User: The target is the Shewanella sulfurtransferase complex subunit TusB.

Target sequence: MILHLIKDTPANSSALNTCLRYARKQTDSILLSGNAVNCLLQAEVLAHLADYKIYVSQEDVAARGLTRFLKQIEQVNYSEFVALSLKYDKVISW

Starting antibody Fv, numbered sequentially along each chain: VH: EVQLVESGGGLVQPGGSLRLSCAASGFTLSKYVMHWVRQAPGKGLEWVASISTKNDDTSYADSVKGRFTISADTSKNTAYLQMNSLRAEDTAVYYCARDRRPLFGTLGYNALLYWGQGTLVTVSS VL: DIQMTQSPSSLSASVGDRVTITCRASQSIGFFLAWYQQKPGSAPSLLIYSASKLQSGVPSRFSGSRSGTDFTLTISSLQPEDFATYYCQQMGLDFISTFGQGTKVEIK

Structure prediction before any mutation:
């Protein structure tokens, strides 16, 4: 079980695309932070994420005014992120 | 067995108020997004409001915003729709519905899987 | 708000016919679309979620597909129990939702 981290990456960048080639849909999760949280505003990017468990940084979502637009995505603060990361065998940044 | 039972419909005058209830059984209300959907006689479906009790998050259709309030009492496993300033165009069968997937489940799998039988609201002089 | 334009508004068909119903979204909604069946006097029932995924217990003659913002519900061989009204629905990440106006499938 792997937690995949994507930070400050445009929706169609090589980092997100590479992550999705390696991420396992039933066992892995994806956490978006920094500017990468903006990817969730693009419906076609959301279509590619549809079979994954997705988390977003609460702080980065709030800083960008996105809280009310992402009500269906689990928003985690830093302490929750630390607790979350301990549930996975590996954490991979892209 | 998941069941949703609406109640509280009836005849009300324009400008009046009515509170609908949606009693849920077979699941914990706080784990799911709950919805109200209405259907005017002979017309199509119209989404009205949604609530997540975990976050106290609500959303409303523009046609009811400012007049209707969705709420829930998790201790009674019941969702509510408070309807104020009722108009003739609010006449409809009102359904409550539960999302297919738990809140924060797999992205993109949301849909209205479980529906109640509906309760009729008639707004007429 | 996202508008869902459903067509046709009604159609007549015979048992055994292939029936197609379309919904067009006013903007990109990805795969976040569901299809429902409603019979008179009853609540809607879910057929398809995530544009193309068949809900458990729904007959395999029902299928859904997406091309850009155009979504299609197909009934490969219409059965007597399929005469009903069909609705598409989109739901955003903010819980805001829109139904198409419906397509009534009638016996010819």
């Amino acid at each position: 079980m792997i937690l995949h981290l994507i930070k400050d990456t445009p929706a169609n960048s090589s980092a997100l695309n590479t992550c999705l080639r390696y991420a396992r849909k039933q066992t892995d999760s994806i956490l978006l932070s920094g500017n990468a949280v903006n990817c969730l505003l693009q419906a076609e990017v959301l279509a590619h994420l549809a079979d994954y468990k997705i988390y977003v940084s609460q702080e980065d979502v709030a800083a960008r005014g996105l809280t009310r637009f992402l009500k269906q995505i689990e928003q985690v603060n830093y302490s929750e992120f630390v607790a979350l990361s301990l549930k996975y065998d590996k954490v991979i940044s892209w | 067995e998941v069941q949703l039972v609406e109640s509280g419909g009836g005849l009300v005058q324009p400008g009046g108020s009515l509170r609908l209830s949606c009693a849920a059984s077979g699941f914990t209300l706080s784990k799911y997004v709950m919805h109200w959907v209405r259907q005017a006689p002979g017309k199509g479906l119209e989404w009205v409001a949604s609530i997540s009790t975990k976050n106290d998050d609500t959303s409303y259709a523009d046609s009811v915003k400012g007049r209707f309030t969705i709420s829930a009492d998790t201790s009674k496993n019941t969702a509510y729709l408070q309807m104020n300033s009722l108009r003739a165009e609010d006449t409809a069968v009102y359904y409550c519905a539960r999302d297919r997937r738990p809140l924060f489940g797999t992205l993109g799998y949301n849909a209205l899987l479980y529906w109640g039988q509906g309760t009729l609201v008639t707004v007429s002089s | 708000d996202i508008q869902m334009t459903q067509s046709p508004s009604s159609l007549s068909a015979s048992v055994g016919d292939r029936v197609t119903i379309t919904c067009r979204a006013s903007q990109s909604i990805g795969f976040f679309l569901a299809w429902y069946q409603q019979k008179p006097g009853s609540a809607p029932s879910l057929l398809i979620y995530s544009a193309s995924k068949l809900q458990s217990g729904v007959p395999s003659r029902f299928s859904g597909s997406r091309s850009g913002t155009d979504f299609t519900l197909t009934i490969s061989s219409l059965q007597p129990e399929d005469f009903a009204t069909y609705y598409c629905q989109q739901m955003g990440l903010d819980f805001i939702s829109t139904f198409g106006q419906g397509t009534k499938v009638e016996i010819k």

Expert: Every structure and effect here comes from a model's assessment of the interface, not from measurement.

User: What does the first trial, heavy Arg101Gln + Phe104Trp, do?

Expert: Heavy Arg101 has no stable contact; heavy Phe104 lies against target Gln72, Ile73 and Glu74, its backbone bonding to Lys53. Predicted affinity rises sharply, making this the running best. Tryptophan adds a hydrogen bond to target Lys71's backbone, while heavy Leu107 and light Lys53 gain bonds to target Asp51. The glutamine stays unengaged, but either mutation could be responsible.

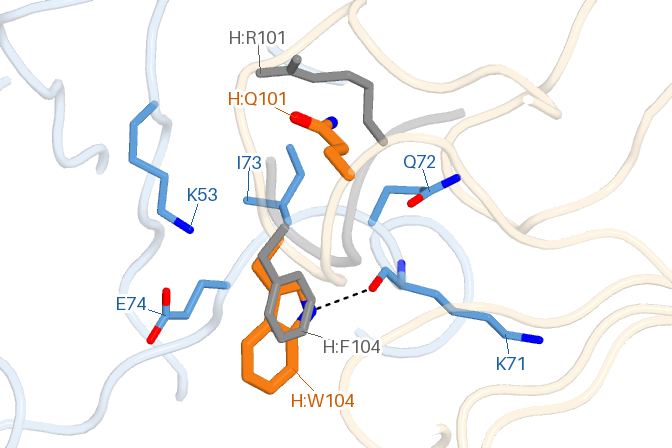
Heavy Phe104Trp + Arg101Gln, old side chains gray and new orange, with target Lys53 and Lys71 to Glu74 blue. In every panel, a dashed line is a polar contact in that particular model; the text counts only contacts that most of the models share.

User: From there, what about heavy Trp104Phe + light Lys53Asn + Asp94Ser?

Expert: These residues contact target Lys71 to Glu74, Asp51 and Phe69, respectively. The combination is predicted to be very damaging. Serine still touches Phe69, but the tryptophan's bond to Lys71 and the Asp51 salt bridge disappear, probably explaining the drop.

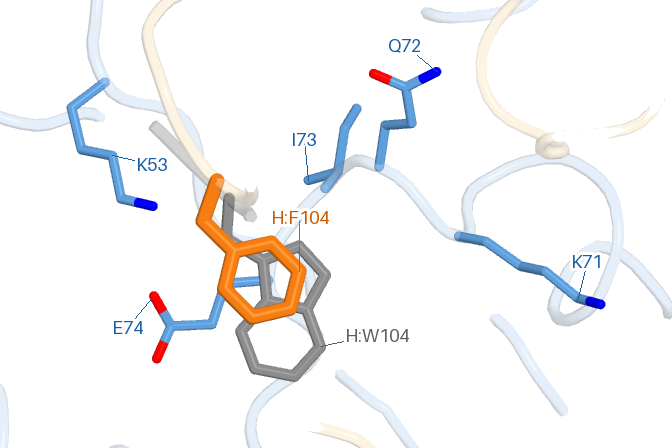
Heavy Trp104Phe beside target Lys53 and Lys71 to Glu74.

User: And heavy Thr58Pro + Ser59Asn + Tyr109Arg?

Expert: The first two hydrogen-bond to target Lys71, the tyrosine to target Gln26 and Asp51. Predicted affinity falls. Asparagine keeps its bond and arginine pairs with Asp51, but losing Gln26 and the threonine's backbone bond may outweigh that.

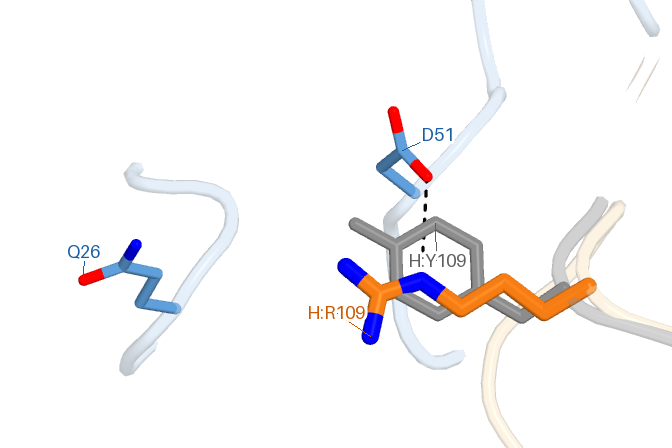
Heavy Tyr109Arg with target Gln26 and Asp51.

User: How does heavy Asp57Glu + Gly105Ser + light Phe95Lys fare?

Expert: The aspartate rests on target Lys71, the glycine grazes target Lys53, and the phenylalanine covers target Lys71 and Gln72. By the model, this variant is much less likely to bind. It cannot be placed reliably, so contacts offer no explanation.

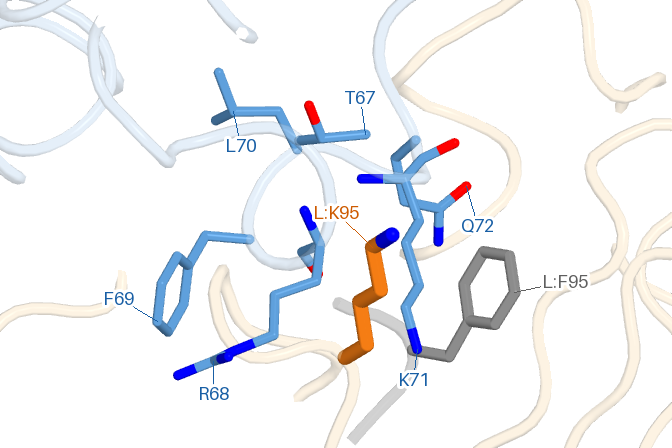
Light Phe95Lys overlaid on the earlier pose, with target Thr67 to Gln72.

User: What about heavy Asp57Glu + light Gly92Val?

Expert: The aspartate meets target Lys71; the glycine brushes target Gln72. The pair is predicted to be harmful. Glutamate gains a salt bridge to Lys71 and valine remains peripheral, leaving the decline unexplained.

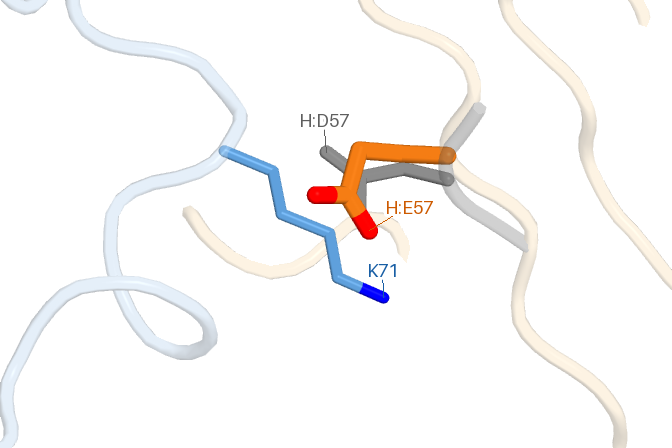
Heavy Asp57Glu beside target Lys71.

User: And heavy Asp57Pro + Leu107Met + light Ser28Asp?

Expert: Heavy Asp57 touches target Lys71, and light Ser28 skims target Ala43 and Glu44. Heavy Leu107 nestles among target Leu49, Ala50 and Ile54, pairing backbones with Asp51 and Tyr52. Predicted affinity falls steeply. Methionine loses that pairing, proline hardly reaches Lys71, and the new aspartate may repel Glu44, whose salt bridge with light Arg66 breaks.

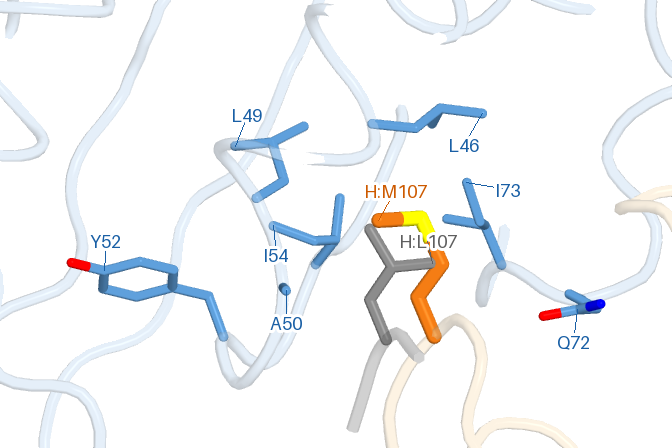
Heavy Leu107Met among target Leu46, Leu49, Ile54 and Ile73.

User: What happens with heavy Trp104Tyr + Leu107Ile + Tyr109Lys?

Expert: The originals contact target Lys71 to Glu74, the Leu49 patch, and Gln26 and Asp51, respectively. These mutations are predicted to be tolerated, leaving the running best unchanged. Lysine makes little contact, but tyrosine preserves the ring packing and isoleucine the backbone pairing, which may suffice.

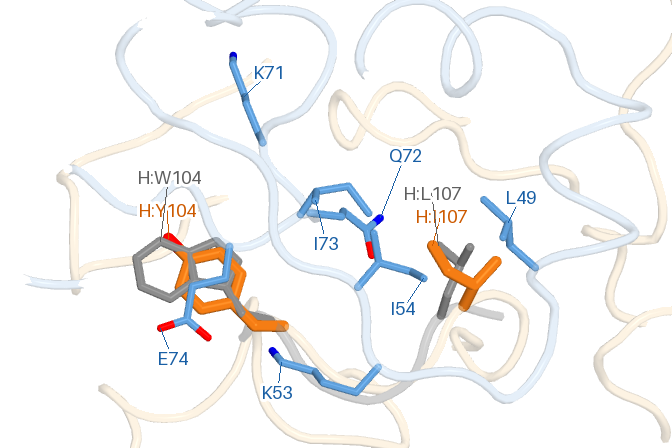
Heavy Leu107Ile + Trp104Tyr with target Leu49, Ile54 and Lys71 to Glu74.

User: And light Gly30Thr + Leu93Ile?

Expert: The glycine skims target Ala43 and Ala47; the leucine fits against target Leu46, Leu70, Gln72 and Ile73. Binding becomes far less likely, by the model. Threonine adds packing, but isoleucine loses Leu70 and Ile73, suggesting its branching fits poorly. The salt bridge to target Glu44 also goes.

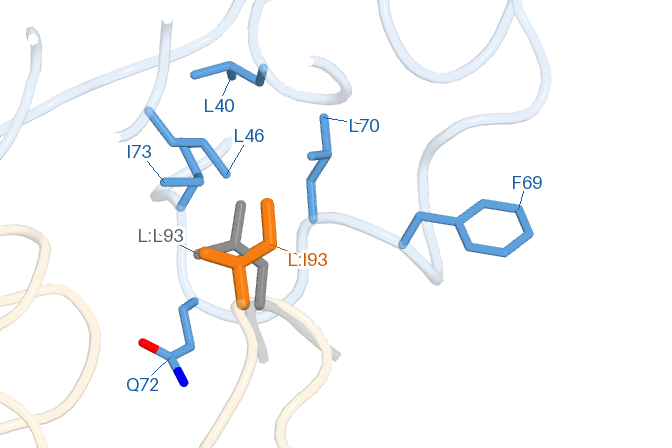
Light Leu93Ile near target Leu46, Leu70 and Ile73.

User: What does heavy Leu107Phe + light Asp94Thr do?

Expert: The leucine pairs backbones with target Asp51 and Tyr52; the aspartate touches target Phe69. This is predicted to be very harmful. Threonine retains Phe69, and phenylalanine finds hydrophobic contacts but loses the pairing, perhaps because its bulk displaces the loop.

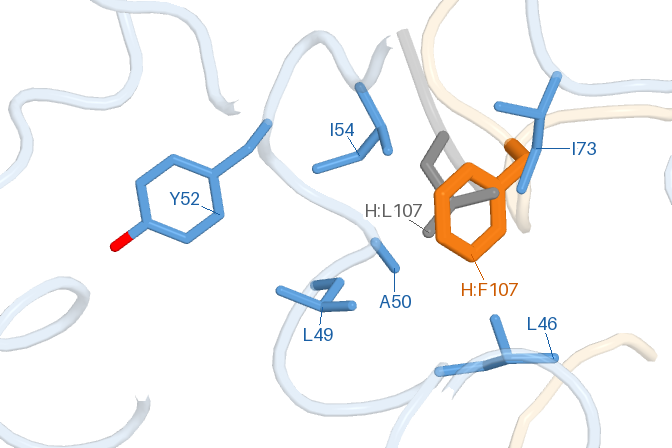
Heavy Leu107Phe among target Leu46, Leu49, Ile54 and Ile73.

User: And heavy Gly105Ser + Leu107Phe + light Phe95Leu?

Expert: Beforehand, these graze target Lys53, occupy the Leu49 patch and cover Lys71 and Gln72, respectively. There is a large fall in predicted affinity. Serine and the new leucine keep similar contacts, while heavy Phe107 again lacks backbone pairing, a plausible cause.

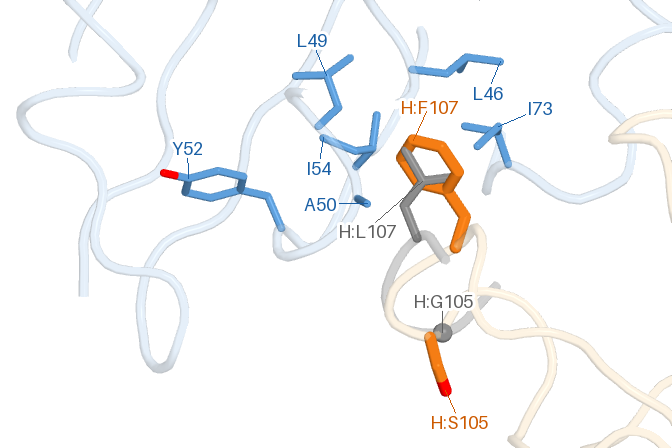
Heavy Leu107Phe + Gly105Ser with target Leu49, Tyr52 and Ile54.

User: How about heavy Leu107Asn + light Gly30Trp?

Expert: The leucine sits against target Leu49, Ala50 and Ile54; the glycine scarcely reaches target Ala43 and Ala47. The model predicts severe damage. Tryptophan engages Ala43, but the binder shifts and asparagine makes little contact. A polar side chain probably suits this hydrophobic patch poorly, though the added bulk could contribute.

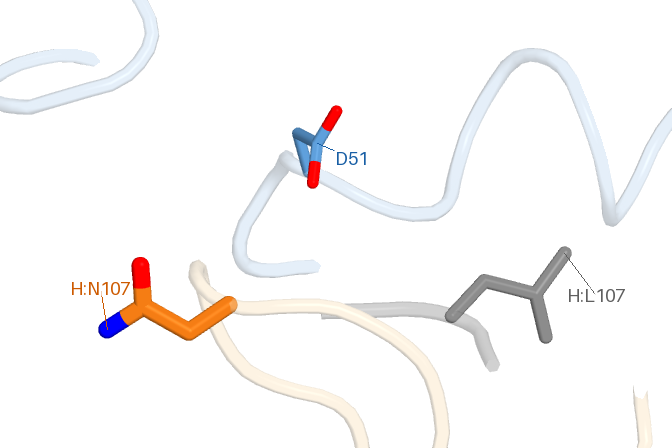
Heavy Leu107Asn near target Asp51, with the old binder overlaid on the new pose.

User: And heavy Leu107Ile + light Asp94Tyr?

Expert: The leucine occupies the target's Leu49 patch, and the aspartate meets its Phe69. Predicted affinity falls. Isoleucine preserves packing and pairing, whereas tyrosine only brushes Phe69, and bonds to target Lys71 and Glu44 vanish elsewhere. Since isoleucine appeared in a tolerated combination, tyrosine is the likelier cause.

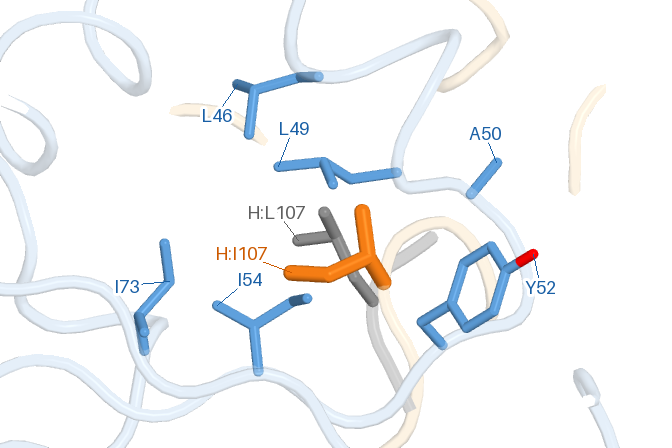
Heavy Leu107Ile among target Leu49, Ala50, Ile54 and Ile73.

User: What about heavy Trp104Tyr + light Phe31Ile?

Expert: The tryptophan lies along target Lys71 to Glu74, the phenylalanine on target Ala47. This pair is predicted to be advantageous and becomes the running best. Tyrosine keeps the packing without the Lys71 bond, isoleucine also reaches target Ala50, and light Phe32 gains Ala47. A closer fit against that helix may explain the gain, though neither mutation is tested alone.

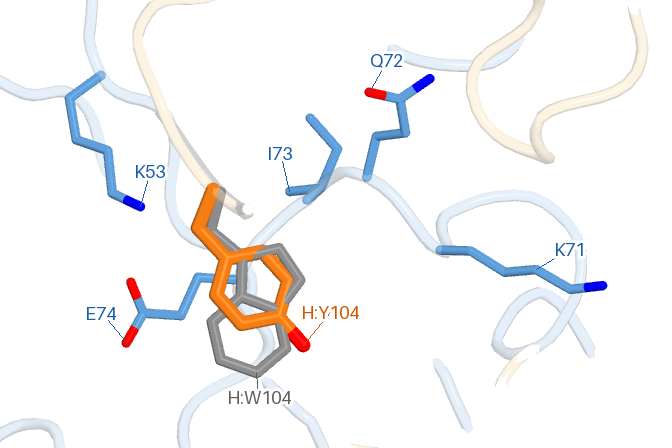
Heavy Trp104Tyr beside target Lys53 and Lys71 to Glu74.

User: From that design, what does heavy Asp99Gln + light Gly92His do?

Expert: The aspartate grazes target Gln72, to which the glycine's backbone hydrogen-bonds. Predicted affinity drops sharply. Those contacts persist, but backbone bonds from heavy Thr58 to target Lys71 and heavy Leu107 to target Asp51 are lost. The cause remains unclear.

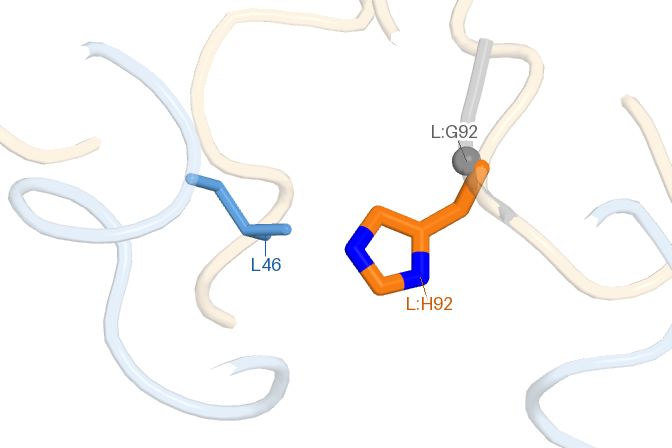
Light Gly92His with target Leu46.

User: And light Gly92Leu + Asp94Gly + Ile96Pro?

Expert: The glycine bonds to target Gln72, the aspartate touches target Phe69, and the isoleucine has no lasting contact. Together the mutations are predicted to be helpful, giving a new running best. Leucine now meets target Ala43, glycine brushes Phe69, and proline stays unengaged. Heavy Asn55 and Asp57 gain bonds to target Lys71 and Gln72. Loop reshaping may compensate for lost bonds, which include both lost in the preceding trial.

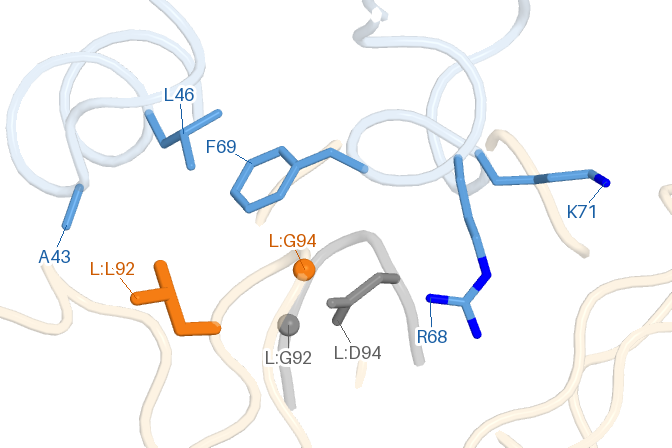
Light Gly92Leu + Asp94Gly with target Ala43, Leu46 and Phe69.

User: Which design is best overall, and what does this target want?

Expert: The best carries heavy Arg101Gln + Phe104Tyr + light Phe31Ile + Gly92Leu + Asp94Gly + Ile96Pro, with predicted affinity far above the start: VH: EVQLVESGGGLVQPGGSLRLSCAASGFTLSKYVMHWVRQAPGKGLEWVASISTKNDDTSYADSVKGRFTISADTSKNTAYLQMNSLRAEDTAVYYCARDRQPLYGTLGYNALLYWGQGTLVTVSS VL: DIQMTQSPSSLSASVGDRVTITCRASQSIGIFLAWYQQKPGSAPSLLIYSASKLQSGVPSRFSGSRSGTDFTLTISSLQPEDFATYYCQQMLLGFPSTFGQGTKVEIK

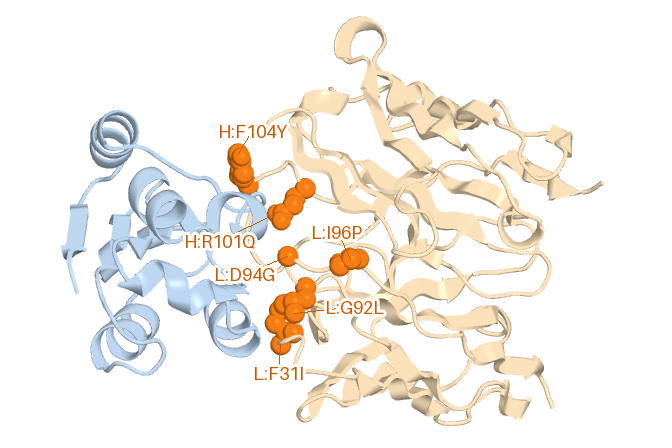
The final complex, target pale blue and binder pale orange, with side chains changed from the start as orange spheres.

The predictions favor leucine, or possibly isoleucine, at heavy 107, filling the target's Leu49 and Ile54 patch while pairing backbones with its Tyr52. They favor tyrosine or tryptophan at heavy 104 along target Gln72 to Glu74, and leucine at light 93 against target Leu70 and Ile73. Light Ile31 suits target Ala47 and Ala50, while light Lys53 and Arg66 supply positive partners for target Asp51 and Glu44.

Variants with phenylalanine, methionine or asparagine at heavy 107, isoleucine at light 93, or negative charge beside target Glu44 fare poorly. Enlarging light 92 is favored only as leucine alongside light Gly94 and Pro96. Every trial combines mutations, so these preferences for individual positions remain inferences.